# A nanobody against a PqqD family protein

The target is a PqqD family protein from Acidobacteriota.

Target sequence: MRPIARTNDLVVKRDTGQLYIEDVVNRKYIFLNPTSAYVWEKCDGKKDESAIAQEMGKDLGVDVSESFVSQIMNNLFAEELLVPEFM

Starting nanobody, numbered sequentially along the chain: QVQLQESGGGLVQPGGSLRLSCTASESLLRKSSVGWYRQISGKERELVARISRKDDGTDYSDSVKGRFTITRDNTKNTVYLQMNSLKRGDTAVYYCNAFQTSPYFERFIWGQGTQVTVSS

Structure prediction before any mutation:
């Protein structure tokens, strides 16, 4: 799956590597930690868990598993911050 | 998708009582600490009462201690605010709030609010 970071009805602010997201429709405020913000920002409809884990590992200089990225994606989907690529 | 809904506001005389209800899904309440906040006209929203997710520990603002009681009923998926001995200074819009933290994010959800008016 190659999800897309949702952009509609969100107000997004950055503060020193963290993201603050106001979801206007759901009256919800979400503060993403740096790794979750990284994954969310890489979801452009062209990258799956494997691709993001490889980029993250290269950027950070450590091994990053697909399962770690998958857990983040599942949590972002549960908070309605990602959209599937074919919807 | 509204998952948090307040009810029970209204007009009451000084010295009267009201009970506010905050209803949510079972999963939201099980995962969240719940608080009641109020916004007095012209002022910023302030905490009134809070009940912890795990141990149902409670915390109250000094202005309401002894008069207000927050309780959780998980069988009804509802958190209550019992407000006794109401004063004109308690007039405000009251909001319910659900807070959850995880290893990935912190999340806050607010209700739409319910008006409480204390007037003779």

Every structure and every outcome below is computed, a model's view of the interface and not a laboratory result.

## 1. P103L with Y104S

Could you be kind and say whether, after P103L and Y104S in the binder's CDR3, the nanobody attaches to the target better than before?

Result: No, it is predicted to attach less well, so the starting design remains the incumbent. P103 offers a backbone H-bond to the target's N33, and L103 keeps it. Y104 also holds N33 and S36 through its backbone, and S104 still does. What goes is the tyrosine side chain's H-bond to Q71 and its packing against I72 and N75; S104 has only an H-bond to N75 in exchange. Serine is probably too small to replace the ring, though the paired mutations can't be judged separately.

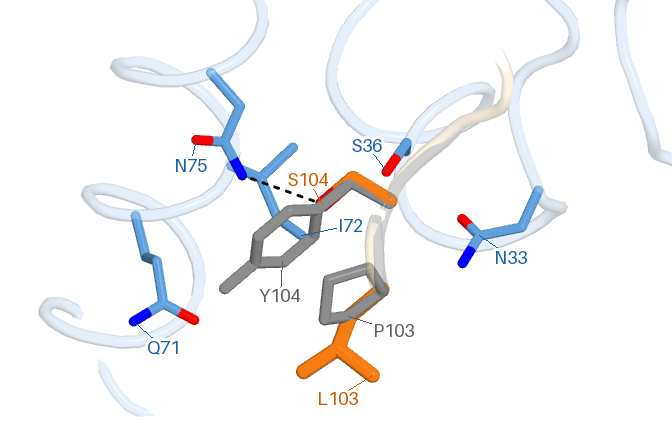
Close-up of P103L and Y104S, old side chains gray and new ones orange, with target residues N33, S36, Q71, I72 and N75 in blue. Throughout, dashed lines are the polar contacts of just the one model drawn; some don't hold up in repeat predictions, and the text doesn't count them.

## 2. S102N

Where does the S102N variant, changed near the start of the same CDR3 stretch, land relative to the incumbent?

Result: Above it, by prediction, and N102 is carried forward. S102 has no lasting contact with the target, whereas N102 forms an H-bond to the target's N75. Elsewhere, the binder's F108 stops packing on Y29. A likely reason for the gain is that asparagine's longer polar side chain can reach a polar partner that serine does not.

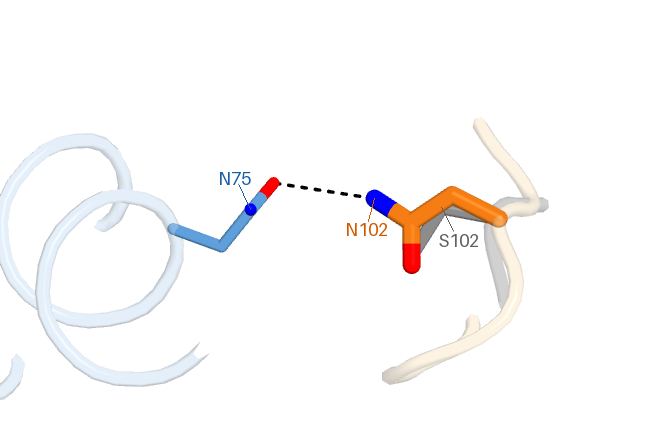
Close-up of S102N, with target residue N75.

## 3. F105L

What happens to binding if we go with F105L, in the middle of CDR3?

Result: Nothing much; it is predicted to stay roughly unchanged, and the incumbent keeps F105. The phenylalanine lies against the target's I30, L32, N75 and E79, and L105 covers the same residues. Around it, E106 gains packing on F31, while R107 loses packing on I30 and W110 loses one of its H-bonds to R27. Both side chains are greasy, which probably matters more here than having an aromatic ring.

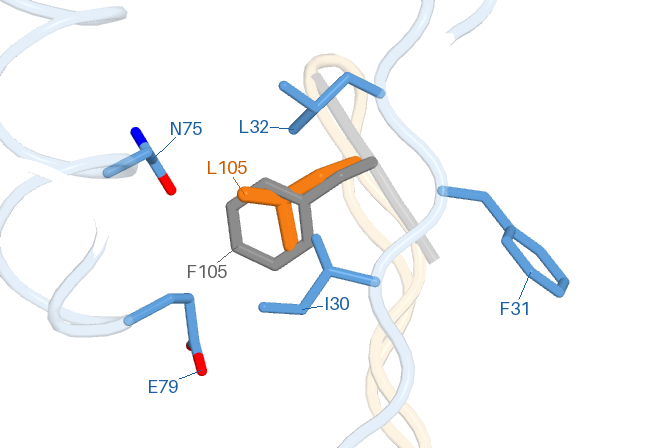
Close-up of F105L, with target residues I30, F31, L32, N75 and E79.

## 4. F108N

True or false: F108N, toward the end of CDR3, would cost the binder some of its binding to the target?

Result: False; it is predicted to gain binding, and N108 joins N102 in the incumbent. F108 shares a backbone-to-backbone H-bond with the target's Y29 and packs on F31. N108 keeps the H-bond but gives up the packing, and W110 again loses an H-bond to R27. The contacts alone therefore don't explain the gain. They suggest only that a large aromatic side chain isn't needed at this position.

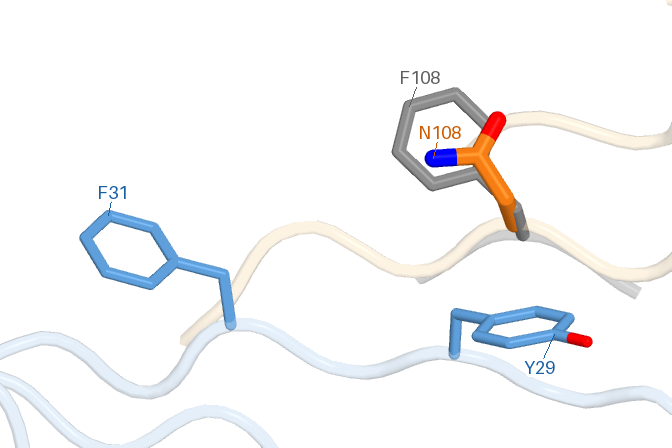
Close-up of F108N, with target residues Y29 and F31.

## 5. F105L, on the new incumbent

Should I expect F105L to boost binding now that N108 is in place?

Result: No, expect no real change; the prediction is about level, and F105 stays. L105 still packs on the target's L32, N75 and E79, but no longer on I30. As before, one greasy side chain seems able to stand in for the other.

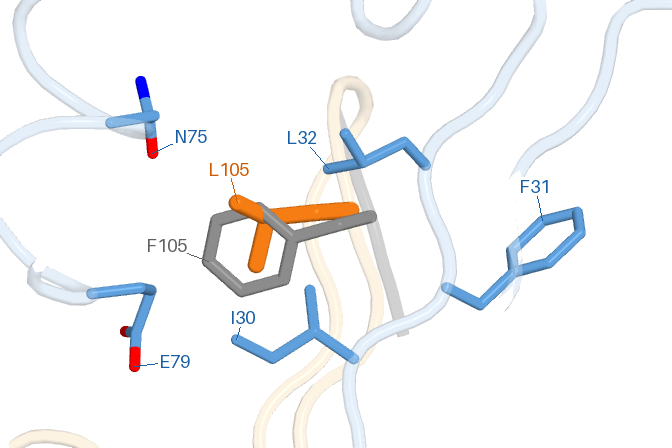
Close-up of F105L in the newer design, with target residues I30, F31, L32, N75 and E79.

## 6. Y104K

Could you be kind and say whether, after Y104K, the binder attaches to the target better than before?

Result: No, it is predicted to attach far less well, and Y104 stays. The tyrosine holds N33 and S36 by its backbone, makes an H-bond to Q71 with its side chain, and packs on I72 and N75. With K104, the model can't settle on a reliable placement, so there are no new contacts to compare. Lysine brings a charge and no aromatic ring, a plausible mismatch for a spot beside I72.

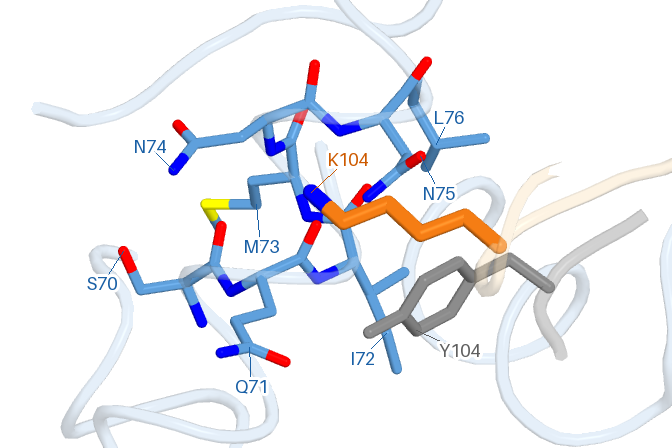
Close-up of Y104K, the variant laid onto the earlier design's pose, with target residues S70, Q71, I72, M73, N74, N75 and L76.

## 7. R107H

Where does the R107H variant, also in CDR3, land relative to the incumbent?

Result: Far below it, by prediction, so R107 stays. The arginine forms a salt bridge with the target's E79 and packs on K28, I30 and E79. H107 yields no dependable pose, which leaves its own contacts unknown. Histidine is mostly uncharged at neutral pH, so a weakened attraction to E79 is a reasonable suspicion.

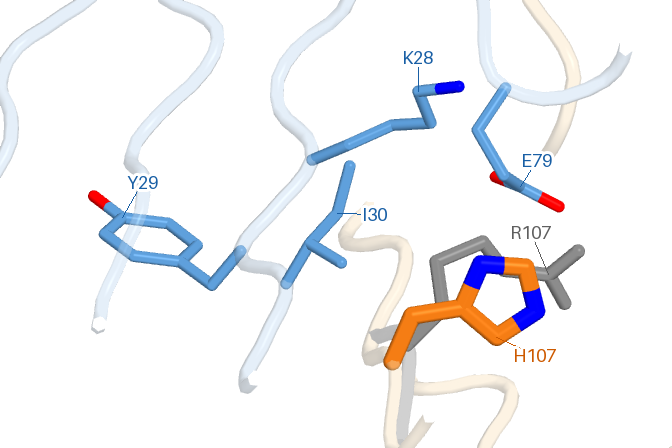
Close-up of R107H, with target residues K28, Y29, I30 and E79.

## 8. Y104K with F105T

What happens to binding if we go with Y104K and F105T together?

Result: It is predicted to get much weaker, and both original residues stay. Y104 supplies the H-bonds to N33, S36 and Q71, and F105 the greasy contact with I30 and L32. Neither replacement can be placed with any assurance. Y104K alone already brings a large predicted loss, so the share due to F105T is unknown; threonine is smaller and more polar than phenylalanine, which may not help.

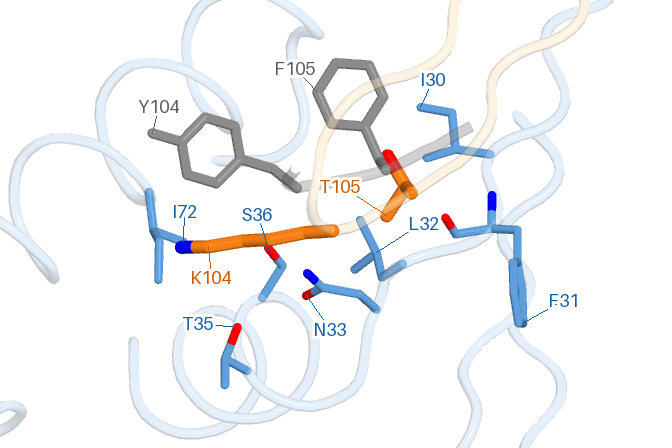
Close-up of Y104K and F105T, the variant laid onto the earlier design's pose, with target residues I30, F31, L32, N33, T35, S36 and I72.

## 9. E106L

True or false: E106L, between F105 and R107, would cost the binder some of its binding to the target?

Result: True, and the predicted loss is large; E106 stays. Both E106 and L106 share a backbone-to-backbone H-bond with the target's F31, and the only listed loss is the neighboring F105's packing on L32. That seems too little to account for the drop. Leucine does remove a negative charge, which may matter, but no contact shows how.

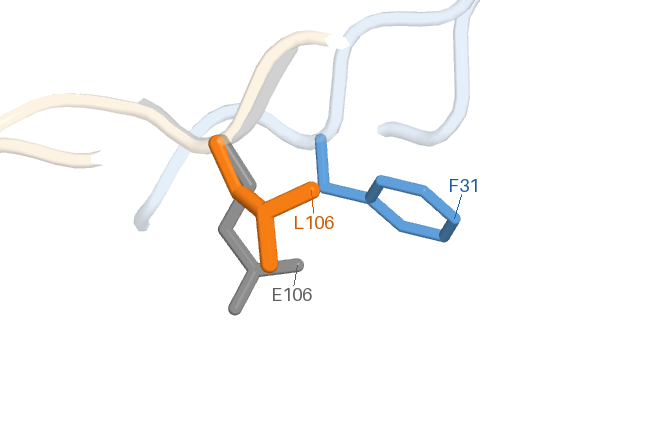
Close-up of E106L, with target residue F31.

## 10. N108V with I109Q

Should I expect N108V and I109Q, side by side at the end of CDR3, to boost binding?

Result: Yes, a boost is predicted, and V108 and Q109 both enter the incumbent. V108 keeps the backbone H-bond with the target's Y29 and adds packing on it. I109 packs on K28; Q109 does too, and its side chain adds an H-bond to the backbone of N26. W110 regains an H-bond to R27, while R107 loses packing on I30 and comes near the like-charged K28. Glutamine's ability to form H-bonds may contribute, but this pairing doesn't show which mutation matters more.

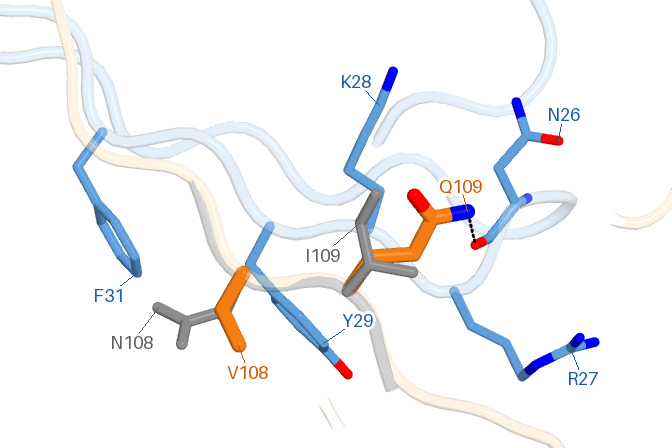
Close-up of N108V and I109Q, with target residues N26, R27, K28, Y29 and F31.

## 11. Q109I

Could you be kind and say whether, after Q109I, with V108 left in place, the binder attaches to the target better than before?

Result: No, it is predicted to attach far less well, so Q109 stays. I109 still packs on the target's K28 but loses the H-bond to the backbone of N26, and V108 no longer packs on Y29. This isolates position 109: beside V108, glutamine is strongly favored over isoleucine, probably because isoleucine's side chain can't form an H-bond.

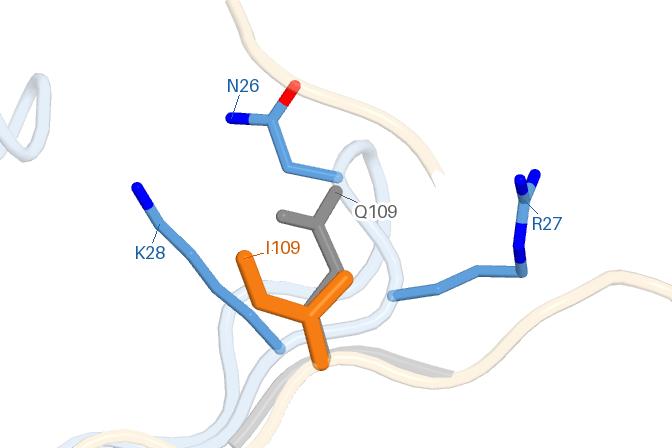
Close-up of Q109I, with target residues N26, R27 and K28.

## 12. F105R with R107Y

Where does the variant carrying F105R and R107Y land relative to the incumbent?

Result: Far below it, by prediction, and neither mutation is kept. F105 packs on the target's I30, L32, N75 and E79, while R107 holds E79 by a salt bridge. The model finds no trustworthy position for R105 or Y107. The pair puts a charge in a largely greasy spot and removes the one facing E79; either could hurt, and their effects aren't separated.

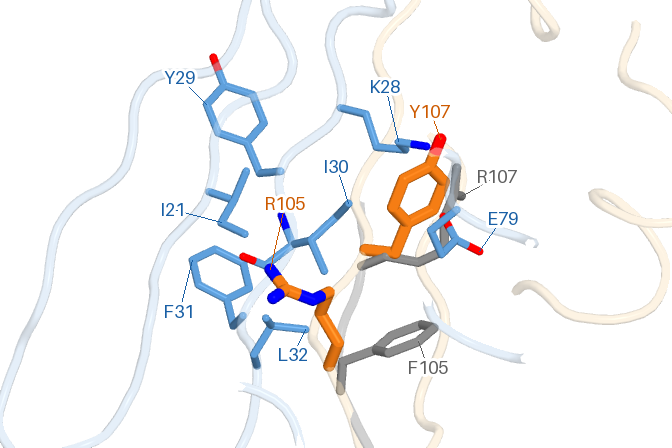
Close-up of F105R and R107Y, the variant laid onto the earlier design's pose, with target residues I21, K28, Y29, I30, F31, L32 and E79.

## 13. R107E

What happens to binding if we go with R107E?

Result: Binding is predicted to get weaker, and R107 stays. E107 still packs on the target's K28, but the salt bridge with E79 gives way to two negative charges close together. F105 also loses packing on N75, and Q109 its H-bond to N26. Repulsion between like charges is the likely reason.

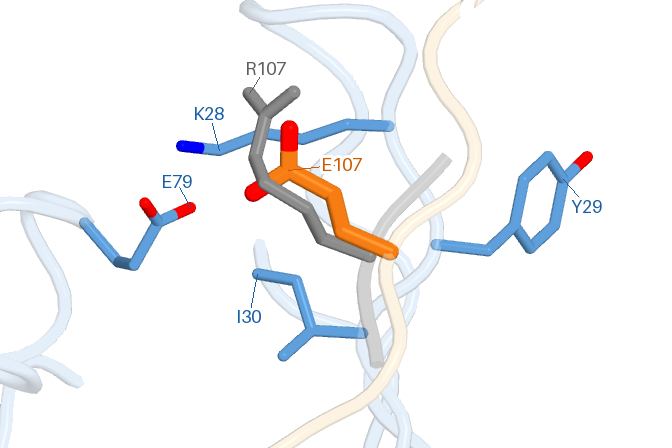
Close-up of R107E, with target residues K28, Y29, I30 and E79.

## 14. F105R with E106P

True or false: F105R and E106P together would cost the binder some of its binding to the target?

Result: True, with a large predicted loss, and F105 and E106 stay. F105 gives the greasy packing on I30 and L32, and E106 shares a backbone H-bond with F31 and packs on it. Neither new residue gets a reliable placement. Proline lacks the backbone N-H of other residues, so it may disturb the pairing with F31, but R105 could be equally to blame.

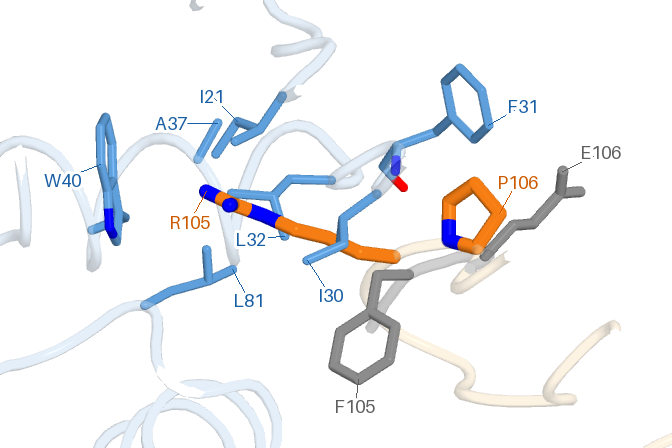
Close-up of F105R and E106P, the variant laid onto the earlier design's pose, with target residues I21, I30, F31, L32, A37, W40 and L81.

## 15. N102L

Should I expect N102L to boost binding?

Result: No, expect a steep decline, by prediction; N102 stays. In the incumbent N102 only grazes the target's N75, and L102 only grazes E79. The larger changes are nearby: P103 loses its backbone H-bond to N33, Y104 trades packing on N75 for F68, R107 trades K28 for I30, and V108 gains F31. Leucine's lack of polarity may be what doesn't suit this spot.

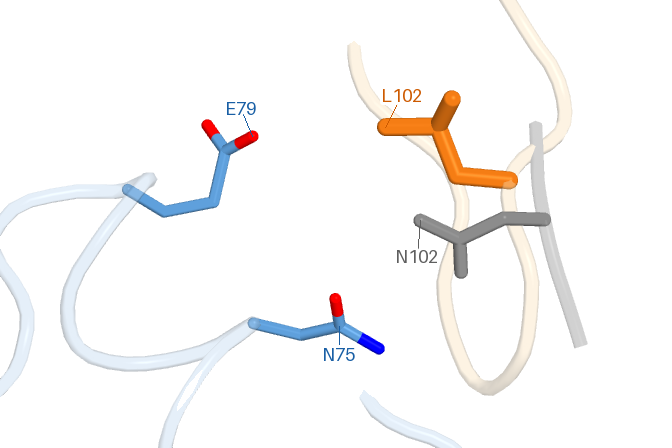
Close-up of N102L, with target residues N75 and E79.

## 16. E106D

Could you be kind and say whether, after E106D, the binder attaches to the target better than before?

Result: No, it is predicted to attach less well, and E106 stays. D106 keeps both the backbone H-bond with the target's F31 and the packing on it. The losses are next door, where R107 stops packing on K28 and V108 on Y29. Aspartate has the same charge but is shorter, so length may matter as well as charge.

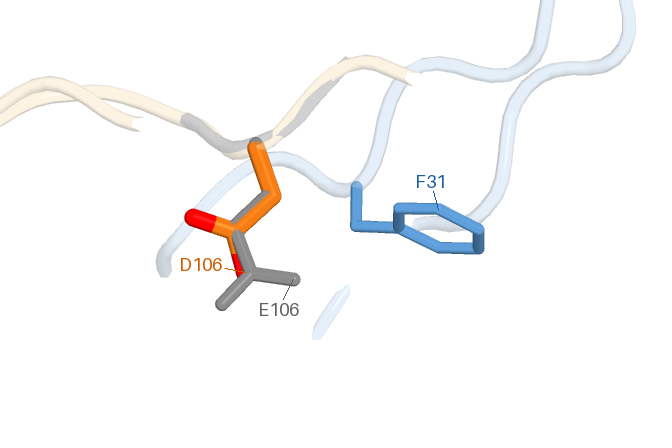
Close-up of E106D, with target residue F31.

## The final design

The last incumbent is the overall best: the starting nanobody with S102N, F108V and I109Q. It is predicted to bind far better than the start.

Final sequence: QVQLQESGGGLVQPGGSLRLSCTASESLLRKSSVGWYRQISGKERELVARISRKDDGTDYSDSVKGRFTITRDNTKNTVYLQMNSLKRGDTAVYYCNAFQTNPYFERVQWGQGTQVTVSS

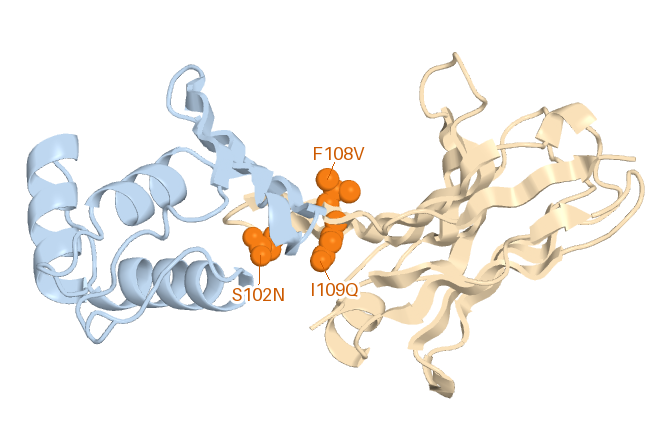
The whole final complex, target pale blue and binder pale orange, with the side chains that differ from the start as orange spheres.

## What this target wants from a binder

The predictions favor a CDR3 that runs along the target's R27 to N33 stretch, joined to it by backbone H-bonds from Y104, E106, V108 and W110, while side chains reach the nearby helix residues Q71, I72, N75 and E79.

Position 104 favors tyrosine, which combines an H-bond with packing; lysine is the clearest thing to avoid. Position 105 wants a greasy side chain, and phenylalanine and leucine serve about equally. Arginine and threonine there appear only in poor combinations, so they are doubtful rather than settled. Position 106 favors glutamate over both leucine and aspartate, for reasons the contacts leave mostly open. Position 107 wants arginine's positive charge facing E79, and neither histidine nor glutamate replaces it.

At the edges, position 102 favors asparagine over serine and especially over leucine, although its contact is slight in the final design. Position 109 favors glutamine, which reaches N26. Position 108 does not need phenylalanine, but whether valine is better than asparagine there was never tested separately.